The site considered here, on a site-specific integrase from Bacillota, sets a mixed chemical problem. Aromatic and aliphatic side chains from several helices lie alongside charged residues and loops, so a minibinder must cover nonpolar surface while accommodating the polar groups around it.

Target sequence: MGHDPDMFRASCLAAFGTLRRSEVCALTAEDVTGCFVRIHKGMVDAGNSEWIIKPIPKNKSSNRIVEYPQCVIDALPPAGRLVNLNPDQVTRRHERDLKALKIEQFRFHDLRHYTASIMHALRIPDQYIMSRGGWASDKTLKKIYRGRSAAMKTGL

Starting binder, 91 residues: MSEEARRELREAFREFKEAFREYKRLKRNAKSKKERKKARRAARRALRRYLRFLRILFLAYGGLDVISDEEMDEIEEEFLEFEEEEEEDEQ

Modelled complex:
Amino acid sequence: MGHDPDMFRASCLAAFGTLRRSEVCALTAEDVTGCFVRIHKGMVDAGNSEWIIKPIPKNKSSNRIVEYPQCVIDALPPAGRLVNLNPDQVTRRHERDLKALKIEQFRFHDLRHYTASIMHALRIPDQYIMSRGGWASDKTLKKIYRGRSAAMKTGL
Amino acid sequence: MSEEARRELREAFREFKEAFREYKRLKRNAKSKKERKKARRAARRALRRYLRFLRILFLAYGGLDVISDEEMDEIEEEFLEFEEEEEEDEQ
Repeated sequence: MGHDPDMFRASCLAAFGTLRRSEVCALTAEDVTGCFVRIHKGMVDAGNSEWIIKPIPKNKSSNRIVEYPQCVIDALPPAGRLVNLNPDQVTRRHERDLKALKIEQFRFHDLRHYTASIMHALRIPDQYIMSRGGWASDKTLKKIYRGRSAAMKTGL
Repeated sequence: MSEEARRELREAFREFKEAFREYKRLKRNAKSKKERKKARRAARRALRRYLRFLRILFLAYGGLDVISDEEMDEIEEEFLEFEEEEEEDEQ
């Protein structure tokens, strides 16, 4: 368990950005500008333990930009891949870590699901939740971002 | 990772799951304004527990403390402001 910067970053990106496992594994430092991370690639299984980067078409809802808290951005490496794991490694380490910690099992994908469910429960408009998570109902909303951004920028 | 830190992490996840289940139960059954308000308080509690769990999990991975107590409080305050707007509309 101890020191695992890749699992730390993977879990952080997935939970705060509502990213899919494949999206997390495809990110590089070039995708990061300020507090914004461009989600336009996924790491997919090409068979025989081979993983390739597949671009997300610009017209797909999963092609999106996610704003992260500055503290999350500060924890990312300045160059190269943000997470040096493939999706299967993320799943296996997640399961290993839960077992070692004796935490009730939940899927890595559930990090993004819990975040989305809580935002919906707090009446964050569905278009924001779907836009941030790359779900197909395409509208934008920014209450959480605006509040956090306004506080960081001194609001009005 | 110390044994105390591991126990704290397990407790944090249990507390989150309990709060999340309570929220889902209340949401499913909420019909009145009062019941919807109770469900929203449960959702805020679940959010705070989730963020606390994530904070401890990230520290267990050897990461920095990426969610300070101040940031958790700010997130909650923003949700409280959102709720107040809705209450005014339901007079």

All structures and effects on binding described here come from computation, and none has been measured. Each step makes a replacement in the template, the best design up to that point, and is judged against it.

The first step, F53V, is predicted to be severely damaging. Phe53, in the binder's second helix, rests against target Phe106, and the valine variant has no reliable bound structure. A short, branched side chain probably cannot reach far enough to stand in for this contact between rings.

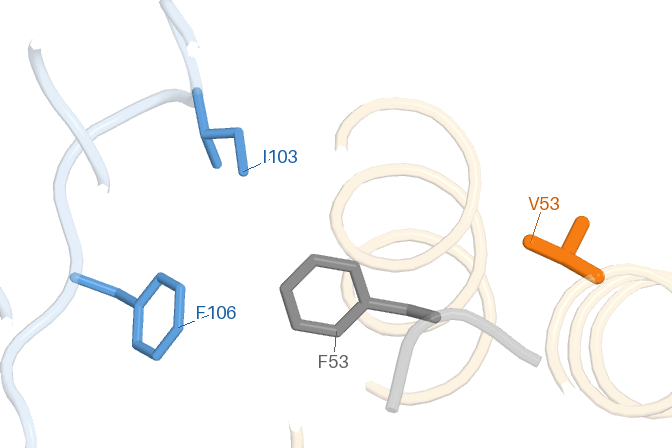
F53V overlaid on the template's pose near target Ile103 and Phe106, with the old side chain gray, the new one orange and target residues blue. Dashes in these pictures mark polar contacts in a single prediction; the text goes by what most predictions agree on, which may be fewer bonds.

R40M, also in the second helix, gives a poorer predicted binder. Binder Arg40 lies against target Arg123, so methionine removes a close pairing of positive charges. That might seem helpful, but the variant cannot be placed with confidence, and the original contacts do not explain the loss.

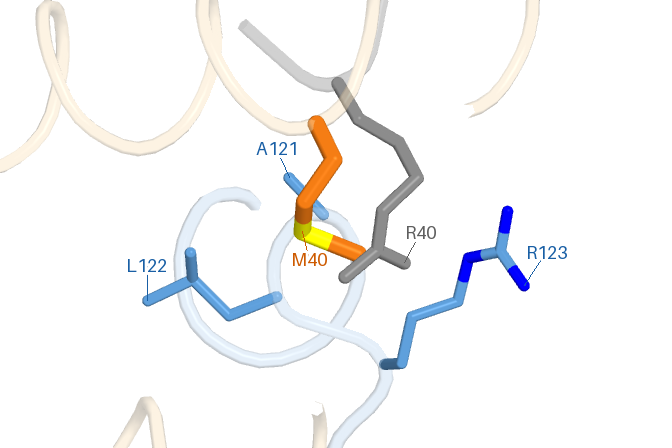
R40M with target Ala121, Leu122 and Arg123.

Y50D is predicted to diminish binding. Tyr50, further along the same helix, packs against target Tyr114, Thr115 and Ile118 and hydrogen-bonds to Thr115 and the backbone of Leu111. The variant's placement is uncertain, but aspartate lacks the ring's reach and would bring a charge to a largely nonpolar patch.

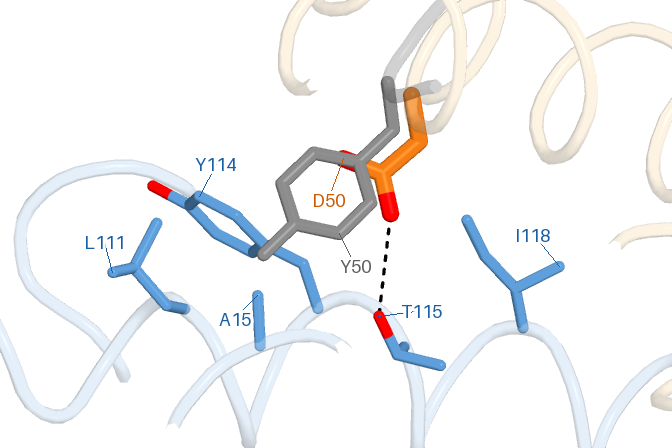
Y50D with target Leu111, Tyr114, Thr115 and Ile118.

Replacing another second-helix aromatic, in F58S, is predicted to be damaging. The binder's ring sits among target Phe8, Ser11, Cys12 and Phe16. No dependable complex emerges with serine, which is probably too small and polar to cover this helical face.

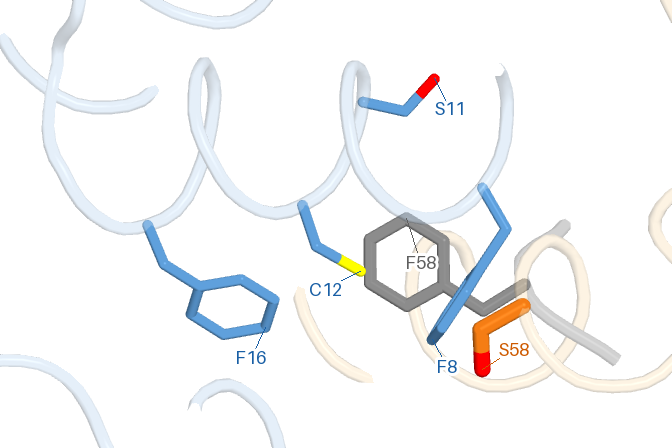
F58S with target Phe8, Ser11, Cys12 and Phe16.

With Y61D, predicted binding falls sharply. Tyr61, near the end of the binder's second helix, contacts target Met1, Met7, Phe8 and Asp97, hydrogen-bonds to Asp97, and makes a backbone-to-backbone hydrogen bond with Asp4. The variant has no trustworthy pose. Aspartate would give up the ring's packing and could be repelled by the nearby target carboxylates.

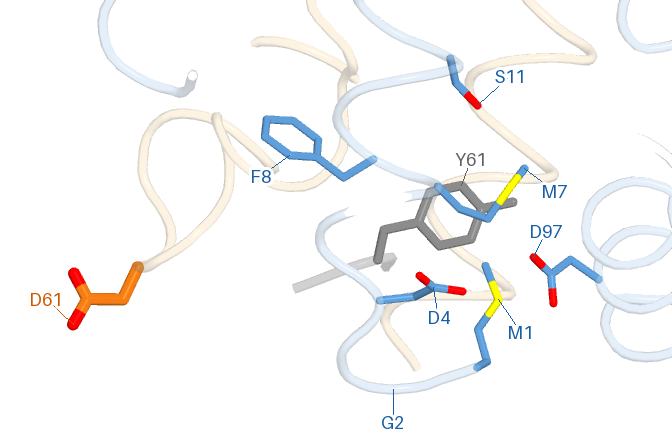
Y61D overlaid on the template's pose near target Asp4, Met7, Phe8 and Asp97.

Y50K yields a much poorer predicted binder, with no well-defined complex. Lysine is long, but its flexible, charged chain is unlikely to reproduce the flat surface that tyrosine offers target Tyr114 and Ile118. Neither sign of charge has suited this position.

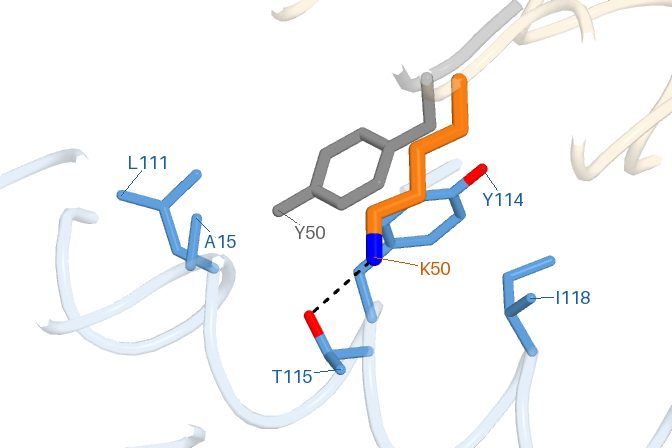
Y50K with target Leu111, Tyr114, Thr115 and Ile118.

Y50V is likewise predicted to be strongly damaging, and the binding mode is again unresolved. Valine is nonpolar, so unwanted charge cannot account for all the losses here. What the three substitutes share is the absence of tyrosine's ring and hydroxyl, which suggests that its size, shape or hydrogen bonding is needed.

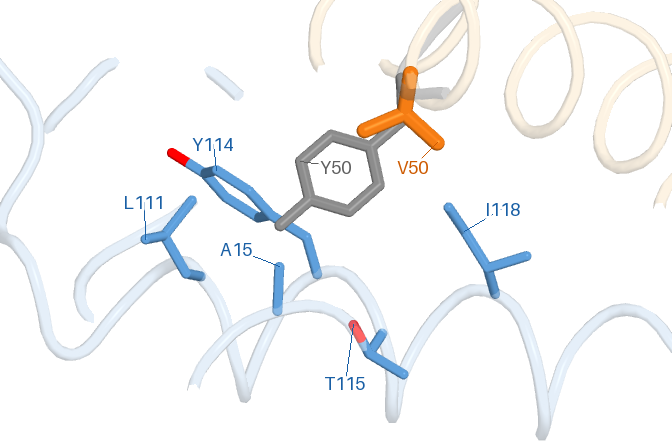
Y50V with target Leu111, Tyr114, Thr115 and Ile118.

The conservative replacement L51I diminishes predicted binding. Both side chains only graze target Phe16 from the second helix. Elsewhere, binder Tyr50 stops packing against target Thr115 and binder Phe79 leaves Leu122 and Ile124, while binder Phe82 and Glu83 gain target Tyr128 and Leu122, respectively. Isoleucine's branch near the backbone may disturb the binder's packing, though the local contact reveals no cause.

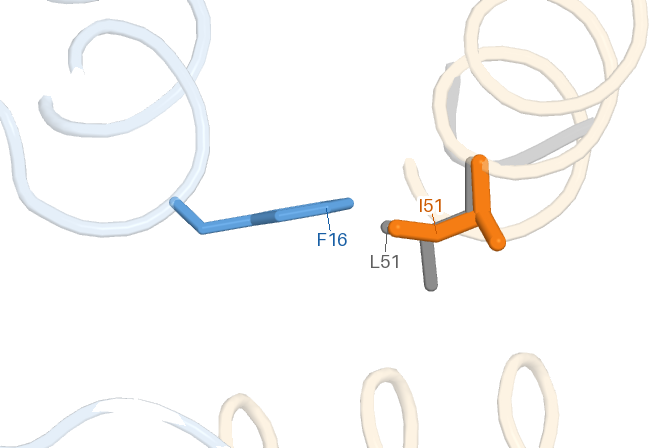
L51I beside target Phe16.

G62A is predicted to boost binding greatly, and becomes the template. At the end of the binder's second helix, glycine only brushes target Gly2 and His3. Alanine packs against target Phe8, and its backbone hydrogen-bonds to His3. The methyl group plausibly fills a small gap while steadying the helix. Farther away, binder Phe82 and Glu83 gain the same contacts as with L51I, so these alone are unlikely to explain the improvement.

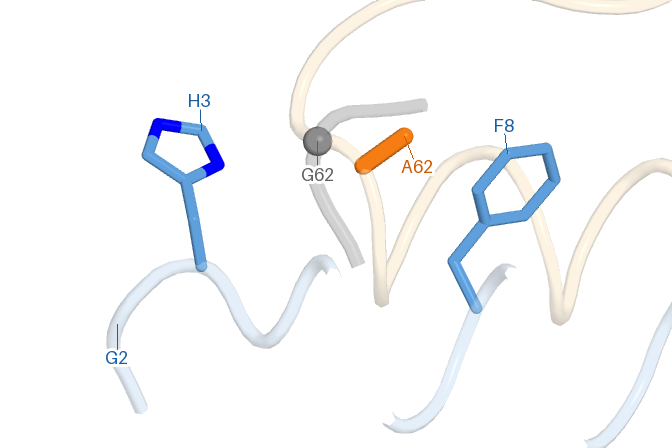
G62A with target Gly2, His3 and Phe8.

K38R is predicted to be tolerated, with essentially no change, and the template keeps lysine. Neither side chain makes a persistent target contact from this second-helix position, and the positive charge is conserved.

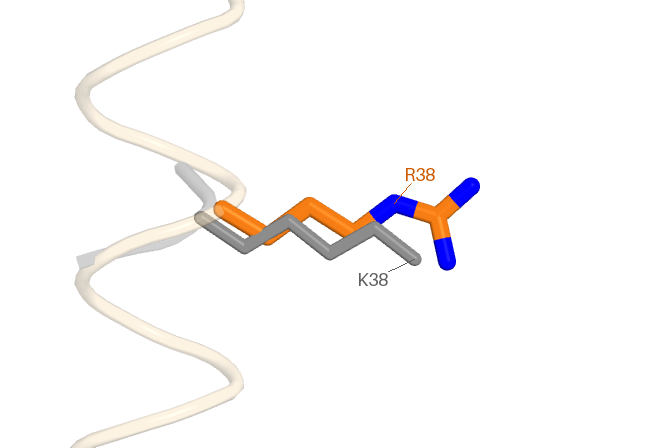
K38R, with no target residue near enough to be drawn.

F53Y is predicted to diminish binding drastically. In the current template, Phe53 touches target Ile103 as well as Phe106, whereas the tyrosine variant finds no convincing pose. The added hydroxyl may be crowded or buried without a partner. Together with F53V, this points to a close fit for an unsubstituted ring.

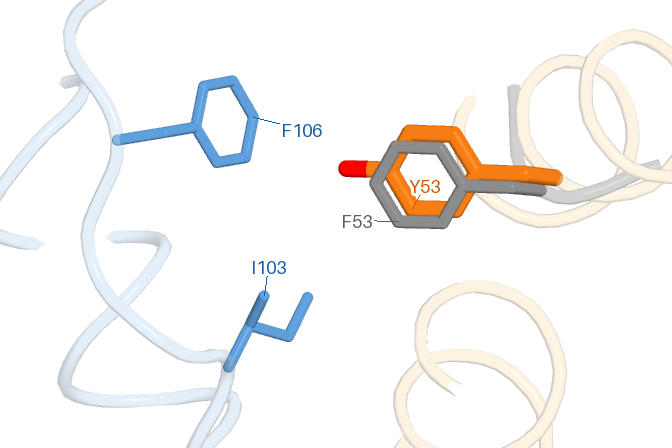
F53Y with target Ile103 and Phe106.

Repeated on the Ala62 template, Y61D again makes a far poorer predicted binder that cannot be positioned reliably. Tyrosine here packs against target Met7, Phe8 and Asp97 and retains the backbone bond to Asp4. The neighboring alanine apparently cannot compensate for exchanging this ring for a carboxylate.

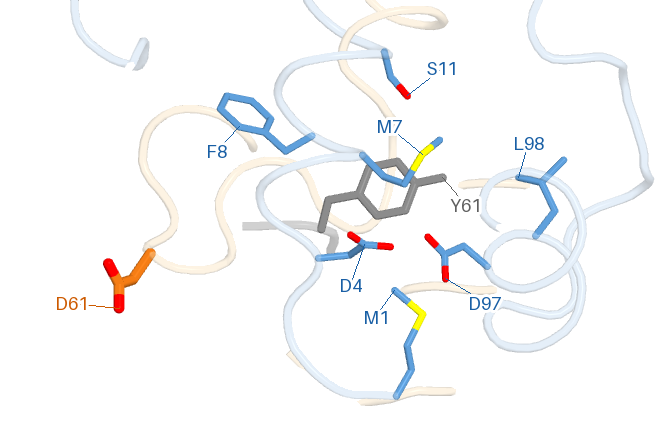
Y61D overlaid on the Ala62 template's pose near target Asp4, Met7, Phe8 and Asp97.

Y23M, in the binder's first helix, is predicted to be advantageous and is carried forward. Tyrosine contacts only target Ala121, while methionine also reaches Ser117 and Ile118, perhaps because a flexible chain follows the helical surface more closely. Binder Phe20 gains target Tyr114, and binder Lys27 gains His120 and Ala121. The improvement comes despite some lost packing by binder Phe13 and Phe16 and the loss of Tyr50's hydrogen bond to target Thr115.

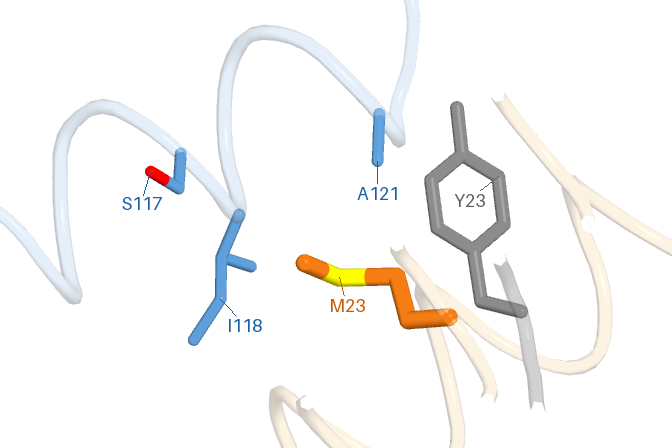
Y23M with target Ser117, Ile118 and Ala121.

On this template, Y50V once more causes a large drop in predicted binding, this time with a structure to inspect. Valine scarcely reaches target Ile118, and tyrosine's packing on Tyr114 and Thr115 and its bond to the Leu111 backbone are gone. Binder Phe53 also loses target Phe106. New contacts from binder Met1 and Arg40 do not make up the deficit, consistent with Tyr50 anchoring the surrounding interface.

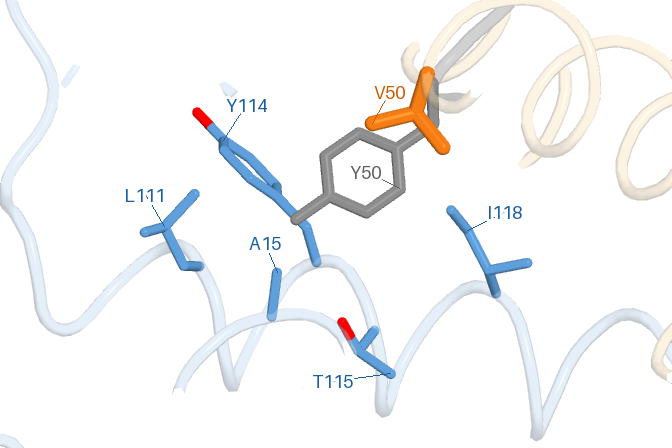
Y50V in the Met23 template, with target Leu111, Tyr114, Thr115 and Ile118.

F53A is predicted to be highly damaging and leaves the complex poorly determined. A methyl group would probably leave a void where the binder's ring meets target Phe106, in keeping with the result for valine.

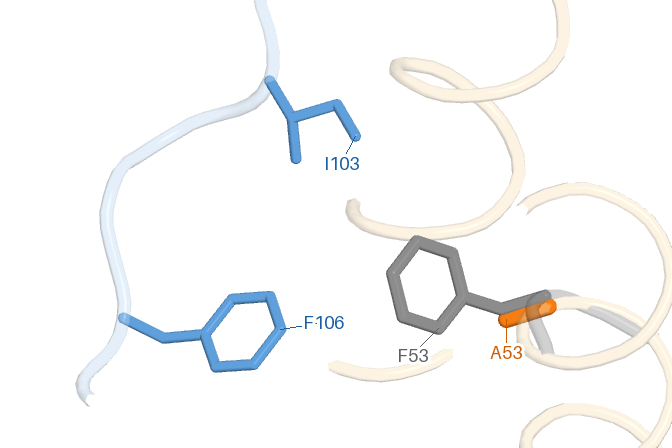
F53A overlaid on the template's pose near target Ile103 and Phe106.

I67F produces a better predicted binder and is retained. From the loop after the binder's second helix, isoleucine touches target Phe16 and Cys71. Phenylalanine keeps Cys71 and trades Phe16 for Phe8, Cys12 and Val72, suggesting that the larger ring fills the nonpolar space between two target helices. In the third helix, binder Ile75 and Glu78 gain target Cys71 and Pro69, respectively, while binder Met72 loses Phe16.

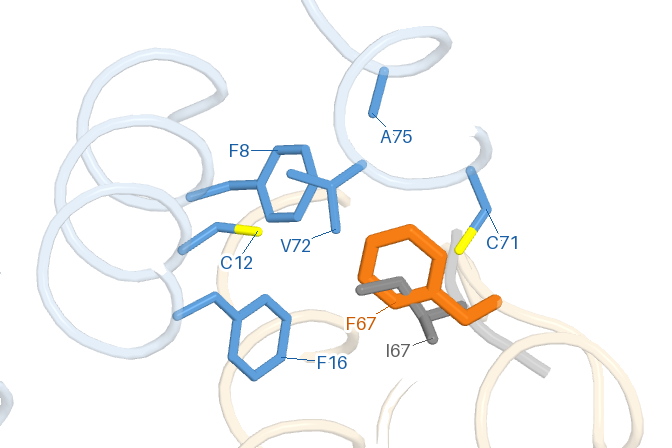
I67F with target Phe8, Cys12, Phe16, Cys71 and Val72.

The best design combines G62A, Y23M and I67F. It is a far better predicted binder than the starting sequence, and its interface is modelled with confidence, although Ala62's direct contacts are no longer evident.

Final binder: MSEEARRELREAFREFKEAFREMKRLKRNAKSKKERKKARRAARRALRRYLRFLRILFLAYAGLDVFSDEEMDEIEEEFLEFEEEEEEDEQ

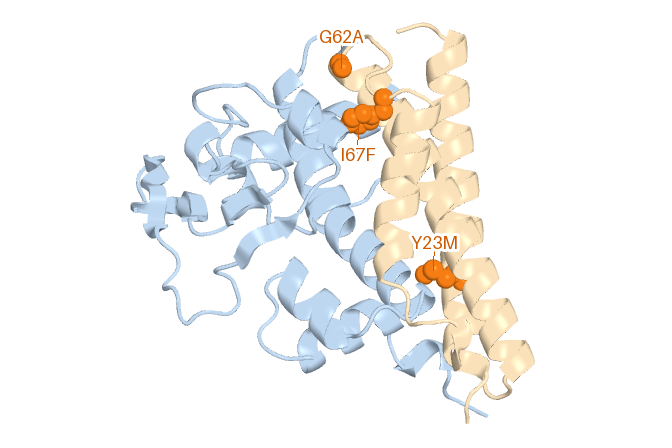
The final complex, with the target pale blue, the binder pale orange and side chains that differ from the start as orange spheres.

For this target, the predictions favor an interface carried by aromatic residues on the binder's second helix. These are Tyr50 against target Tyr114, Ile118 and the Leu111 backbone, Phe53 against Phe106, Phe58 against the face bearing Phe8, Cys12 and Phe16, and Tyr61 against Met7, Phe8 and Asp97. Around them, the preferred additions are nonpolar and matched to the available space: alanine at binder position 62, flexible methionine at 23 and a phenyl ring at 67. Position 38 accepts either lysine or arginine. The predictions argue against shrinking the aromatic anchors, charging position 50, making 61 acidic or adding a hydroxyl at 53. They also favor keeping binder Leu51 and Arg40, even though isoleucine looks equivalent to the former and methionine would remove an apparent charge conflict at the latter.